# Binder substitutions against a ChsH2 OB-fold protein

The target is the ChsH2 C-terminal OB-fold domain-containing protein.

Target sequence: MTTETESRPFNAASFYEFLKEGKFMGVRCRENGNVYAEARPIDPVSHSNDMEWHELSGRATLSTFTCISVAPASLEAKGYGRNNPYCTGIVTLEEGPRISARIAGVDASNPQNIRTGMALRLDLSEIDPEEPGLVFRPA

Starting minibinder: NKRLAYNDDPEKTLMMLSIIIDILGSSGEYKELAARLRRAHNRYRGDVPRLIRVMKRLMAEYGIEFEPHHG

The predicted pose of the binder on its target:
Amino acid sequence: MTTETESRPFNAASFYEFLKEGKFMGVRCRENGNVYAEARPIDPVSHSNDMEWHELSGRATLSTFTCISVAPASLEAKGYGRNNPYCTGIVTLEEGPRISARIAGVDASNPQNIRTGMALRLDLSEIDPEEPGLVFRPA
Amino acid sequence: NKRLAYNDDPEKTLMMLSIIIDILGSSGEYKELAARLRRAHNRYRGDVPRLIRVMKRLMAEYGIEFEPHHG
């Protein structure tokens, strides 16, 4: 079965277009099966140009995090700041890559109750063109 | 910014501290603090506990509480 999955260029613009369509897309090298969360036209390991878009599961684990009371403008608009902290962290995707993201659905005022290693899922309902980056939440 | 989950992996800790510095640098109010924190990050990357103490002191000068947390 032949599928013309996507002919979009392997770059950040295409990645964000997919996000707007509700798709979390990385890239996969067909020669070795390596998966990358950052779009790239050439596999840095094999140097192959035989790349394809590959939908990521959105499942991850929390590798490290911090809860922050200083917010850029996009998060200030959502009410985050001195009296309303939020959490940002590094998540390890099921597929292996590590990426940074905001961690929603946790109590940022009580960070002692947040555990590294906890299961997370990507929250596409939180995608905001004014907020750079991705949002994950407890699975 | 009250808590940082901190494990025995200094590389992951340095990465999270760098993300915090970038967040502060995106704010015009804290741009100078972010520059000072970046210099400390570069200077003390081989001694993460010292880096955290230095960053906590610098942040306090700007009224920001920074309390590292082991998770």

Nothing here is measured in a lab: every structure and outcome is a computer prediction.

## The binder's first strand and the start of its first helix

What happens to binding when the binder carries Leu4 to Gln? It is predicted to fall, so the starting design remains the incumbent. Leu4, on the first strand, only grazes target Phe65 and Thr66. The mutant cannot be placed reliably on the target, leaving the cause unclear.

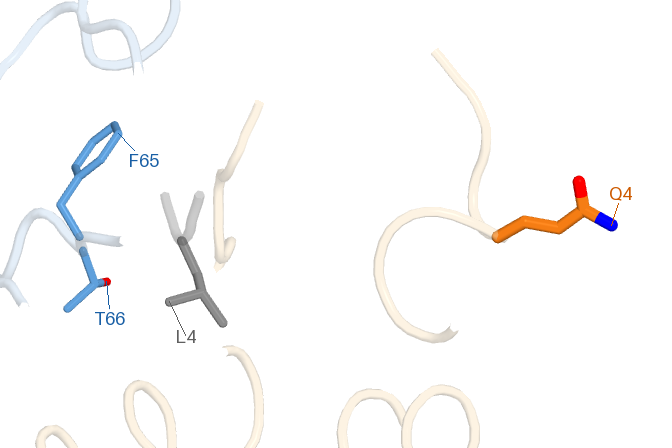
Leu4 to Gln, overlaid on the earlier pose, with the old side chain gray, the new one orange, and target Phe65 and Thr66 blue. Each close-up shows one of several predicted models, with close polar atoms joined by dashes; only those that persist from model to model count as bonds in the text.

Do Asn1 to Tyr and Lys12 to Arg make a better binder? No, a worse one is predicted, and both are dropped. Terminal Asn1 brushes target Ser69, while Lys12, on the first helix, sits near target Arg98. Arginine would preserve that repulsion, but the mutant's placement is uncertain and neither substitution can be blamed alone.

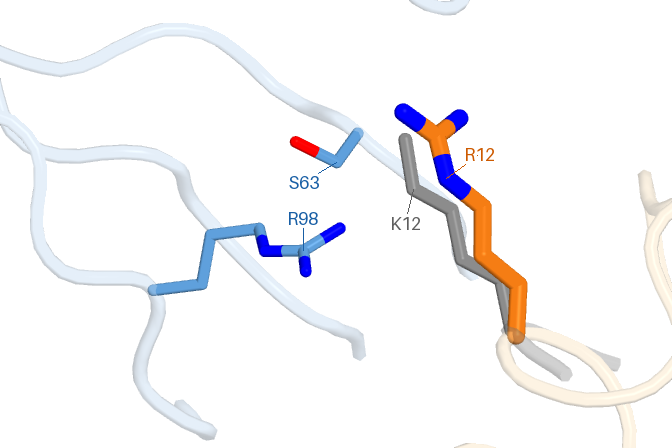
Lys12 to Arg, with target Ser63 and Arg98.

In which direction does Lys12 to Ala push binding? Sharply upward in the prediction, giving a new incumbent. Alanine nestles against target Thr64 and Ile90 and removes the positive charge beside Arg98, which probably explains the gain. The binder also shifts, and its Met16 loses contact with target Thr88, Gly89 and Ile90.

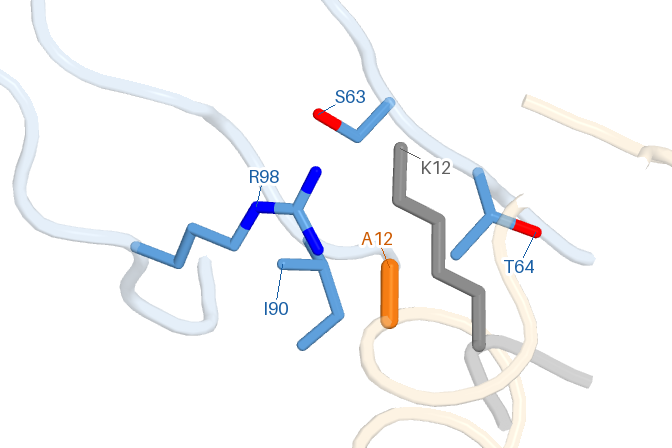
Lys12 to Ala, with target Ser63, Thr64, Ile90 and Arg98.

## The binder's ends and the patch around target Ile68

Suppose Gly71 to Gln were present. Would the binder be poorer? No, it is expected to be about as good, and the incumbent stays. Its terminal glycine has no stable contact, whereas glutamine hydrogen-bonds to target Thr116 and the backbones of Ile114 and Thr116, and leans on Arg115. The pose also shifts and adds strand pairing, so the contacts do not explain the tie.

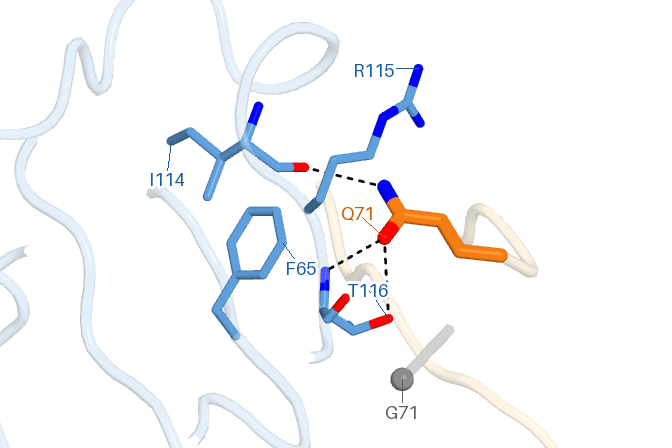
Gly71 to Gln near target Ile114, Arg115 and Thr116, with the old binder overlaid on the new pose.

What happens with Asn1 to His, Leu4 to Ile, Ile23 to Phe and His69 to Asn together? Predicted binding drops steeply, and none is kept. On the first helix, Phe23 presses against target Ile68, Val70, Pro72 and Tyr86, which isoleucine only skims, and reaches Ala71 and Leu75. But the binder moves, losing its Asp9 salt bridge to target Arg98 and its Leu24 contact with target Val70. The larger ring may displace the helix, though any of the four could contribute.

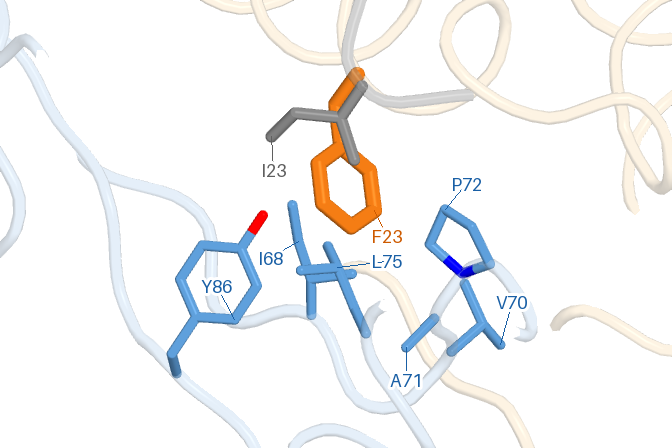
Ile23 to Phe, with target Ile68, Val70, Ala71, Pro72, Leu75 and Tyr86.

Does His69 to Glu improve the binder? No, modelled binding weakens, and histidine stays. His69, on the second strand, pairs backbone to backbone with target Phe65, while glutamate holds no lasting contact. The pose shifts, and binder Leu24 and Tyr30 leave target Val70, suggesting that the cost extends beyond the substituted site.

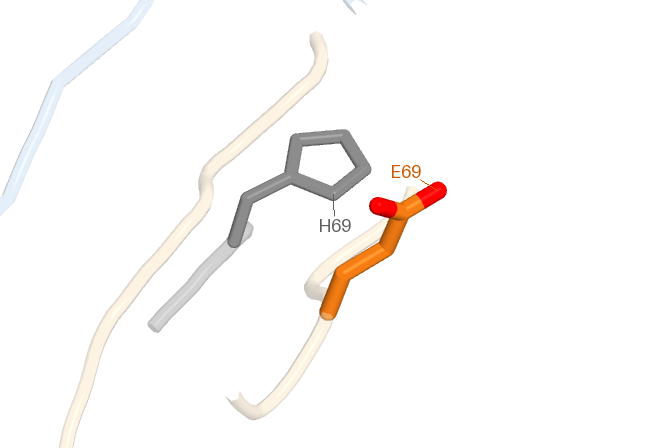
His69 to Glu, with the old binder overlaid on the new pose and no target residue near enough to draw.

Which way does Lys2 to Ile move binding? Upward, by prediction, and this mutant becomes the incumbent. Lysine has no settled partner, whereas isoleucine rests on target Ile68. As the pose adjusts, binder Arg3 gains backbone hydrogen bonds to target Thr66 and Cys67 and meets Pro111. The hydrophobic contact plausibly helps seat the first strand along the target's own.

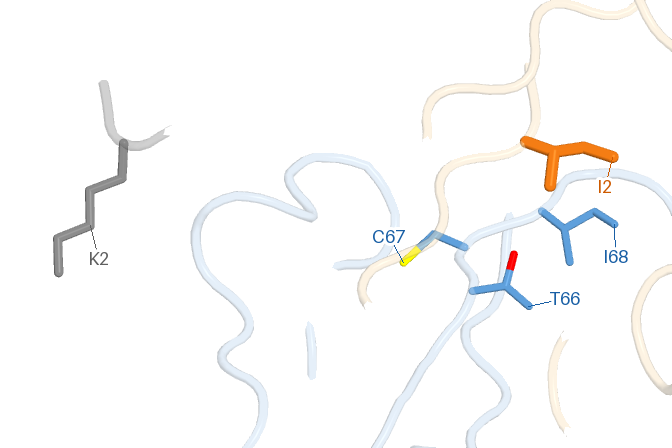
Lys2 to Ile near target Thr66, Cys67 and Ile68, with the old binder overlaid on the new pose.

## The face and edge of the target's sheet

Suppose the binder carried Arg3 to Phe, Ala5 to Val, Met16 to Glu and Ile20 to His. Would it be poorer? Yes, far poorer as computed, so the set is discarded. Positions 3 and 5 keep their strand pairing. On the helix, Glu16 and His20 add hydrogen bonds to target Thr66 and Thr88, while binder Ile23 loses target Ile68 and Val70. Burying charged or polar groups in place of hydrophobic ones may cost more than those bonds repay.

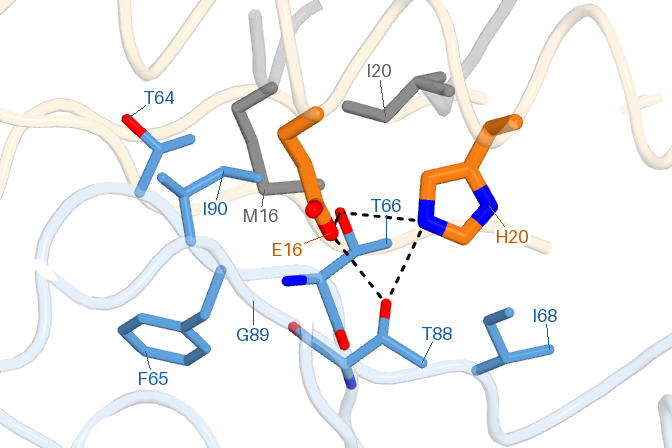
Met16 to Glu and Ile20 to His, with target residues including Thr66, Ile68, Thr88 and Ile90.

What happens in the mutant with Thr13 to Gln and Met16 to His? Predicted binding falls a long way, and the incumbent stands. Either residue at 13 only brushes target Thr64. His16 touches the same target residues as methionine, Thr64 to Thr66 and Thr88 to Ile90, and adds hydrogen bonds to Thr66. However, binder Arg3 loses its bond to that threonine, and binder Ile23 leaves target Ile68. A rigid, polar ring may fit here less well than flexible methionine.

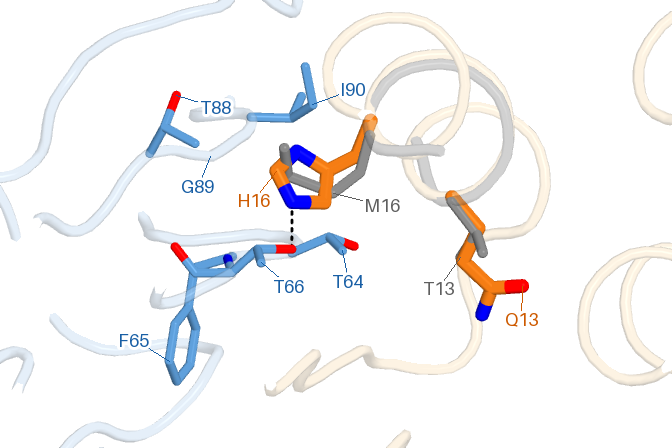
Met16 to His and Thr13 to Gln, with target residues including Thr64, Thr66 and Ile90.

Does Tyr6 to Asp make a better binder? No, it is predicted to be much the same and is not adopted. Tyr6, on the first strand, hardly reaches target Thr64, and aspartate has no regular contact. Elsewhere, binder Asn1 gains backbone pairing with target Ser69 while binder Glu11 loses a salt bridge to target Arg98, changes that may offset each other.

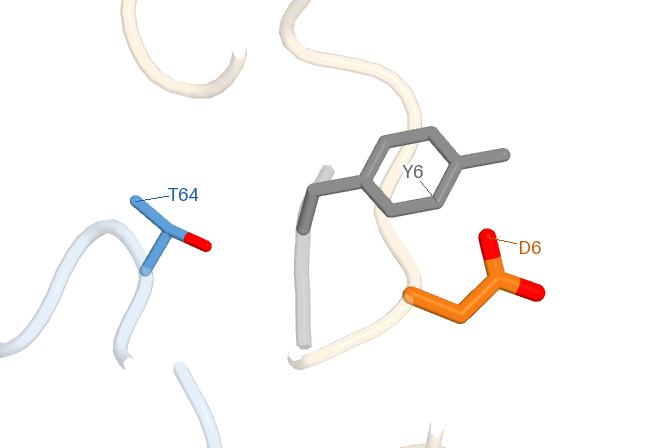
Tyr6 to Asp, with target Thr64.

In which direction do Arg3 to Tyr and Met16 to Ile push binding? Upward in the model, and both enter the incumbent. Tyr3 keeps arginine's contacts and also lies against target Phe65. Ile16 covers methionine's patch except target Thr88, and binder Ala12 gains a backbone hydrogen bond to target Thr64. Aromatic packing or the branched hydrophobic side chain could each help, but their shares cannot be separated.

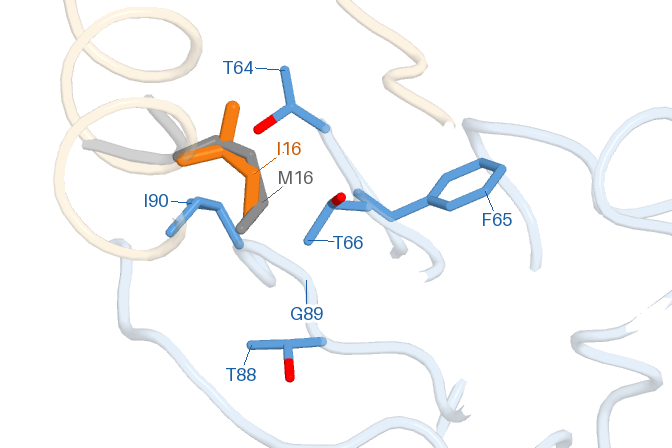
Met16 to Ile, with target Thr64, Phe65, Thr66, Thr88, Gly89 and Ile90.

## The binder's tail and the length of its first helix

Suppose Gly71 to Gln were added to this incumbent. Would binding suffer? No, it is expected to stay level, and glycine remains. Glutamine hydrogen-bonds to target Thr116 where glycine has no firm contact, while binder Glu11 stops resting on target Arg98. Bonds at a mobile chain end may gain little over bonds to water.

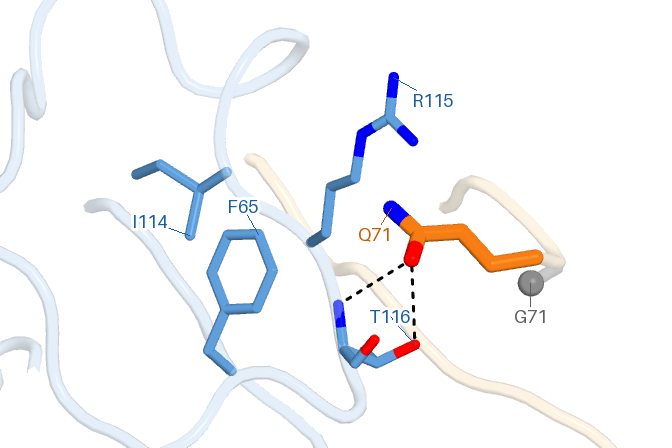
Gly71 to Gln, with target Phe65, Ile114, Arg115 and Thr116.

What happens with Ile2 to Arg and Leu24 to Ala? Computed binding goes down, and neither is retained. Arg2 still lies against target Ile68, but Ala24 lacks leucine's contact with target Val70, and binder Ile23 loses that valine too. Reduced hydrophobic cover is a likely cause, although arginine may share the blame.

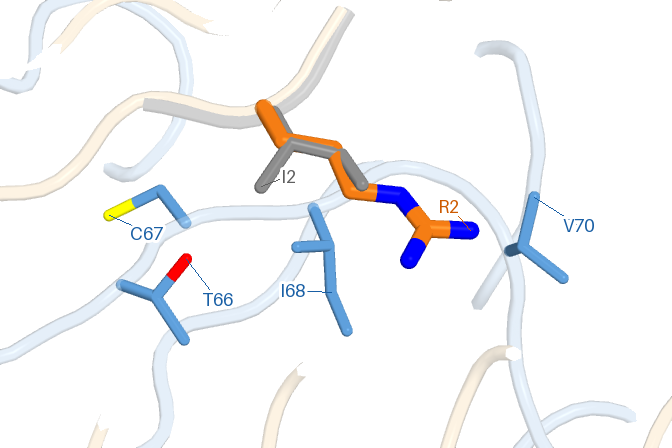
Ile2 to Arg, with target Thr66, Cys67, Ile68 and Val70.

Do Tyr3 to Leu, Met15 to Glu, Ile16 to Tyr and Ile23 to Leu improve the binder? No, it is predicted to be far worse, and the incumbent holds. All four original residues touch the target, with Met15 against target Ile90 and Arg98. No dependable pose emerges for the mutant, so crowding at 16 and lost hydrophobic packing at 15 are only possibilities.

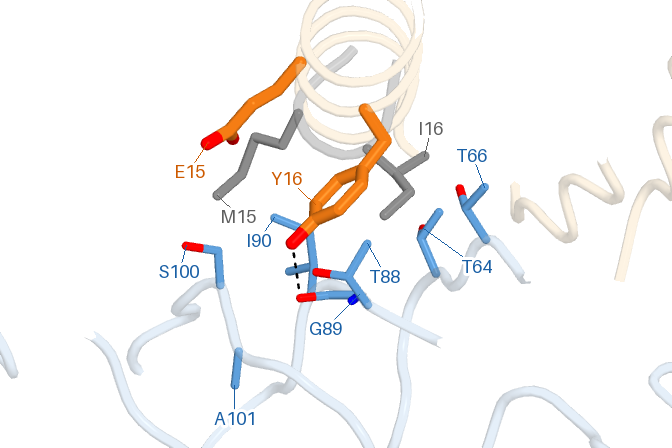
Ile16 to Tyr and Met15 to Glu, with target residues including Thr66, Thr88, Ile90 and Ser100.

Which way does Ile16 to Ser push binding? Downward in the prediction, so isoleucine stays. Serine trades broad packing across the sheet for a hydrogen bond to target Thr64, and binder Tyr3 and Ala12 lose their backbone bonds to target Thr66 and Thr64, respectively. This lone substitution is the clearest sign that position 16 favors hydrophobic bulk.

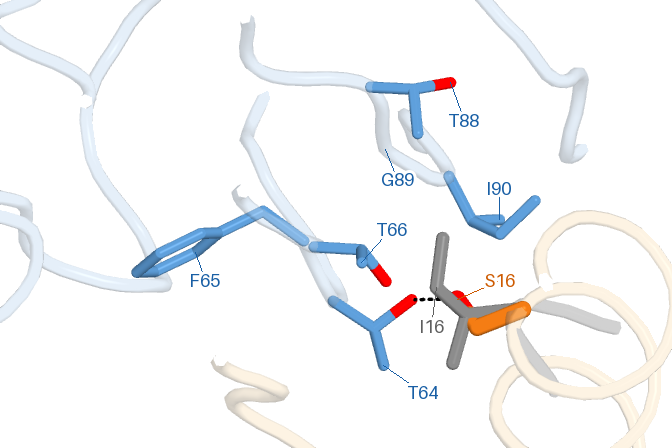
Ile16 to Ser, with target residues including Thr64, Phe65, Thr66 and Ile90.

Suppose Tyr3 to Val, Ile16 to Met, Ile19 to Val and Gly71 to Gln came together. Would the binder be poorer? No, a better one is predicted, and it becomes the incumbent. Val3 gives up target Phe65 but keeps the backbone bonds and target Pro111. Met16 reaches target Thr88 as the shorter Val19 eases off it, perhaps a complementary exchange. Gln71 engages target Ile114, Arg115 and Thr116, but makes little difference alone in earlier mutants. No single substitution can take the credit.

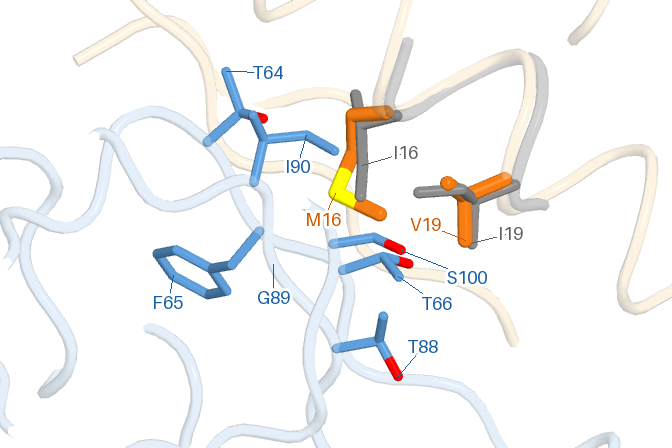
Ile16 to Met and Ile19 to Val, with target residues including Thr66, Thr88, Ile90 and Ser100.

What happens to binding with Thr13 to Tyr? It is expected to fall, and threonine is kept. Both side chains merely skim target Thr64. Binder Ala12 and Gln71 each trade a hydrogen bond for packing, at target Thr64 and Thr116 respectively, while binder Ala5 gains a bond to Thr64. These mixed changes do not clearly explain the loss.

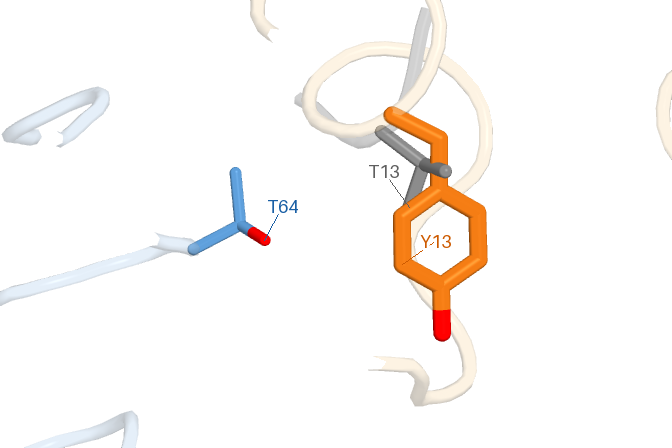
Thr13 to Tyr, with target Thr64.

## The whole interface

The best design overall carries Lys2 to Ile, Arg3 to Val, Lys12 to Ala, Ile19 to Val and Gly71 to Gln. Its interface is modelled with confidence, and its predicted binding is far better than the starting design's.

Final sequence: NIVLAYNDDPEATLMMLSVIIDILGSSGEYKELAARLRRAHNRYRGDVPRLIRVMKRLMAEYGIEFEPHHQ

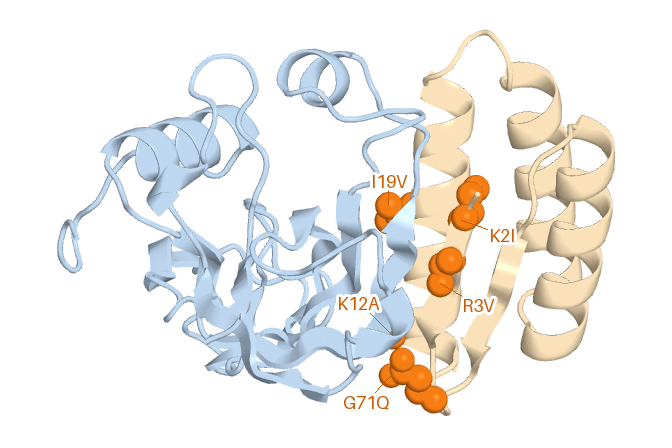
The final complex, with the target pale blue, the binder pale orange, and side chains that differ from the start as orange spheres.

The predictions favor a binder strand paired with the target's, through the backbones of positions 3 and 5 at target Cys67 and Phe65. Several side chains support that pairing at 3, while isoleucine at 2 adds hydrophobic contact with target Ile68.

On the binder's helix, they favor a small, uncharged residue at 12 and methionine or isoleucine at 16. Binder Asp9 and Glu11 complement target Arg98. Hydrophobic side chains at 15, 20, 23 and 24, together with Tyr30, cover target Ile90, Thr66, Ile68 and Val70. Glutamine at 71 appears optional.

They disfavor positive charge near target Arg98, serine at binder position 16, glutamine at 4, tyrosine at 13 and glutamate at 69. Charged or aromatic residues at 16, phenylalanine at 23 and alanine at 24 also look worth avoiding, though that evidence comes only from combined substitutions.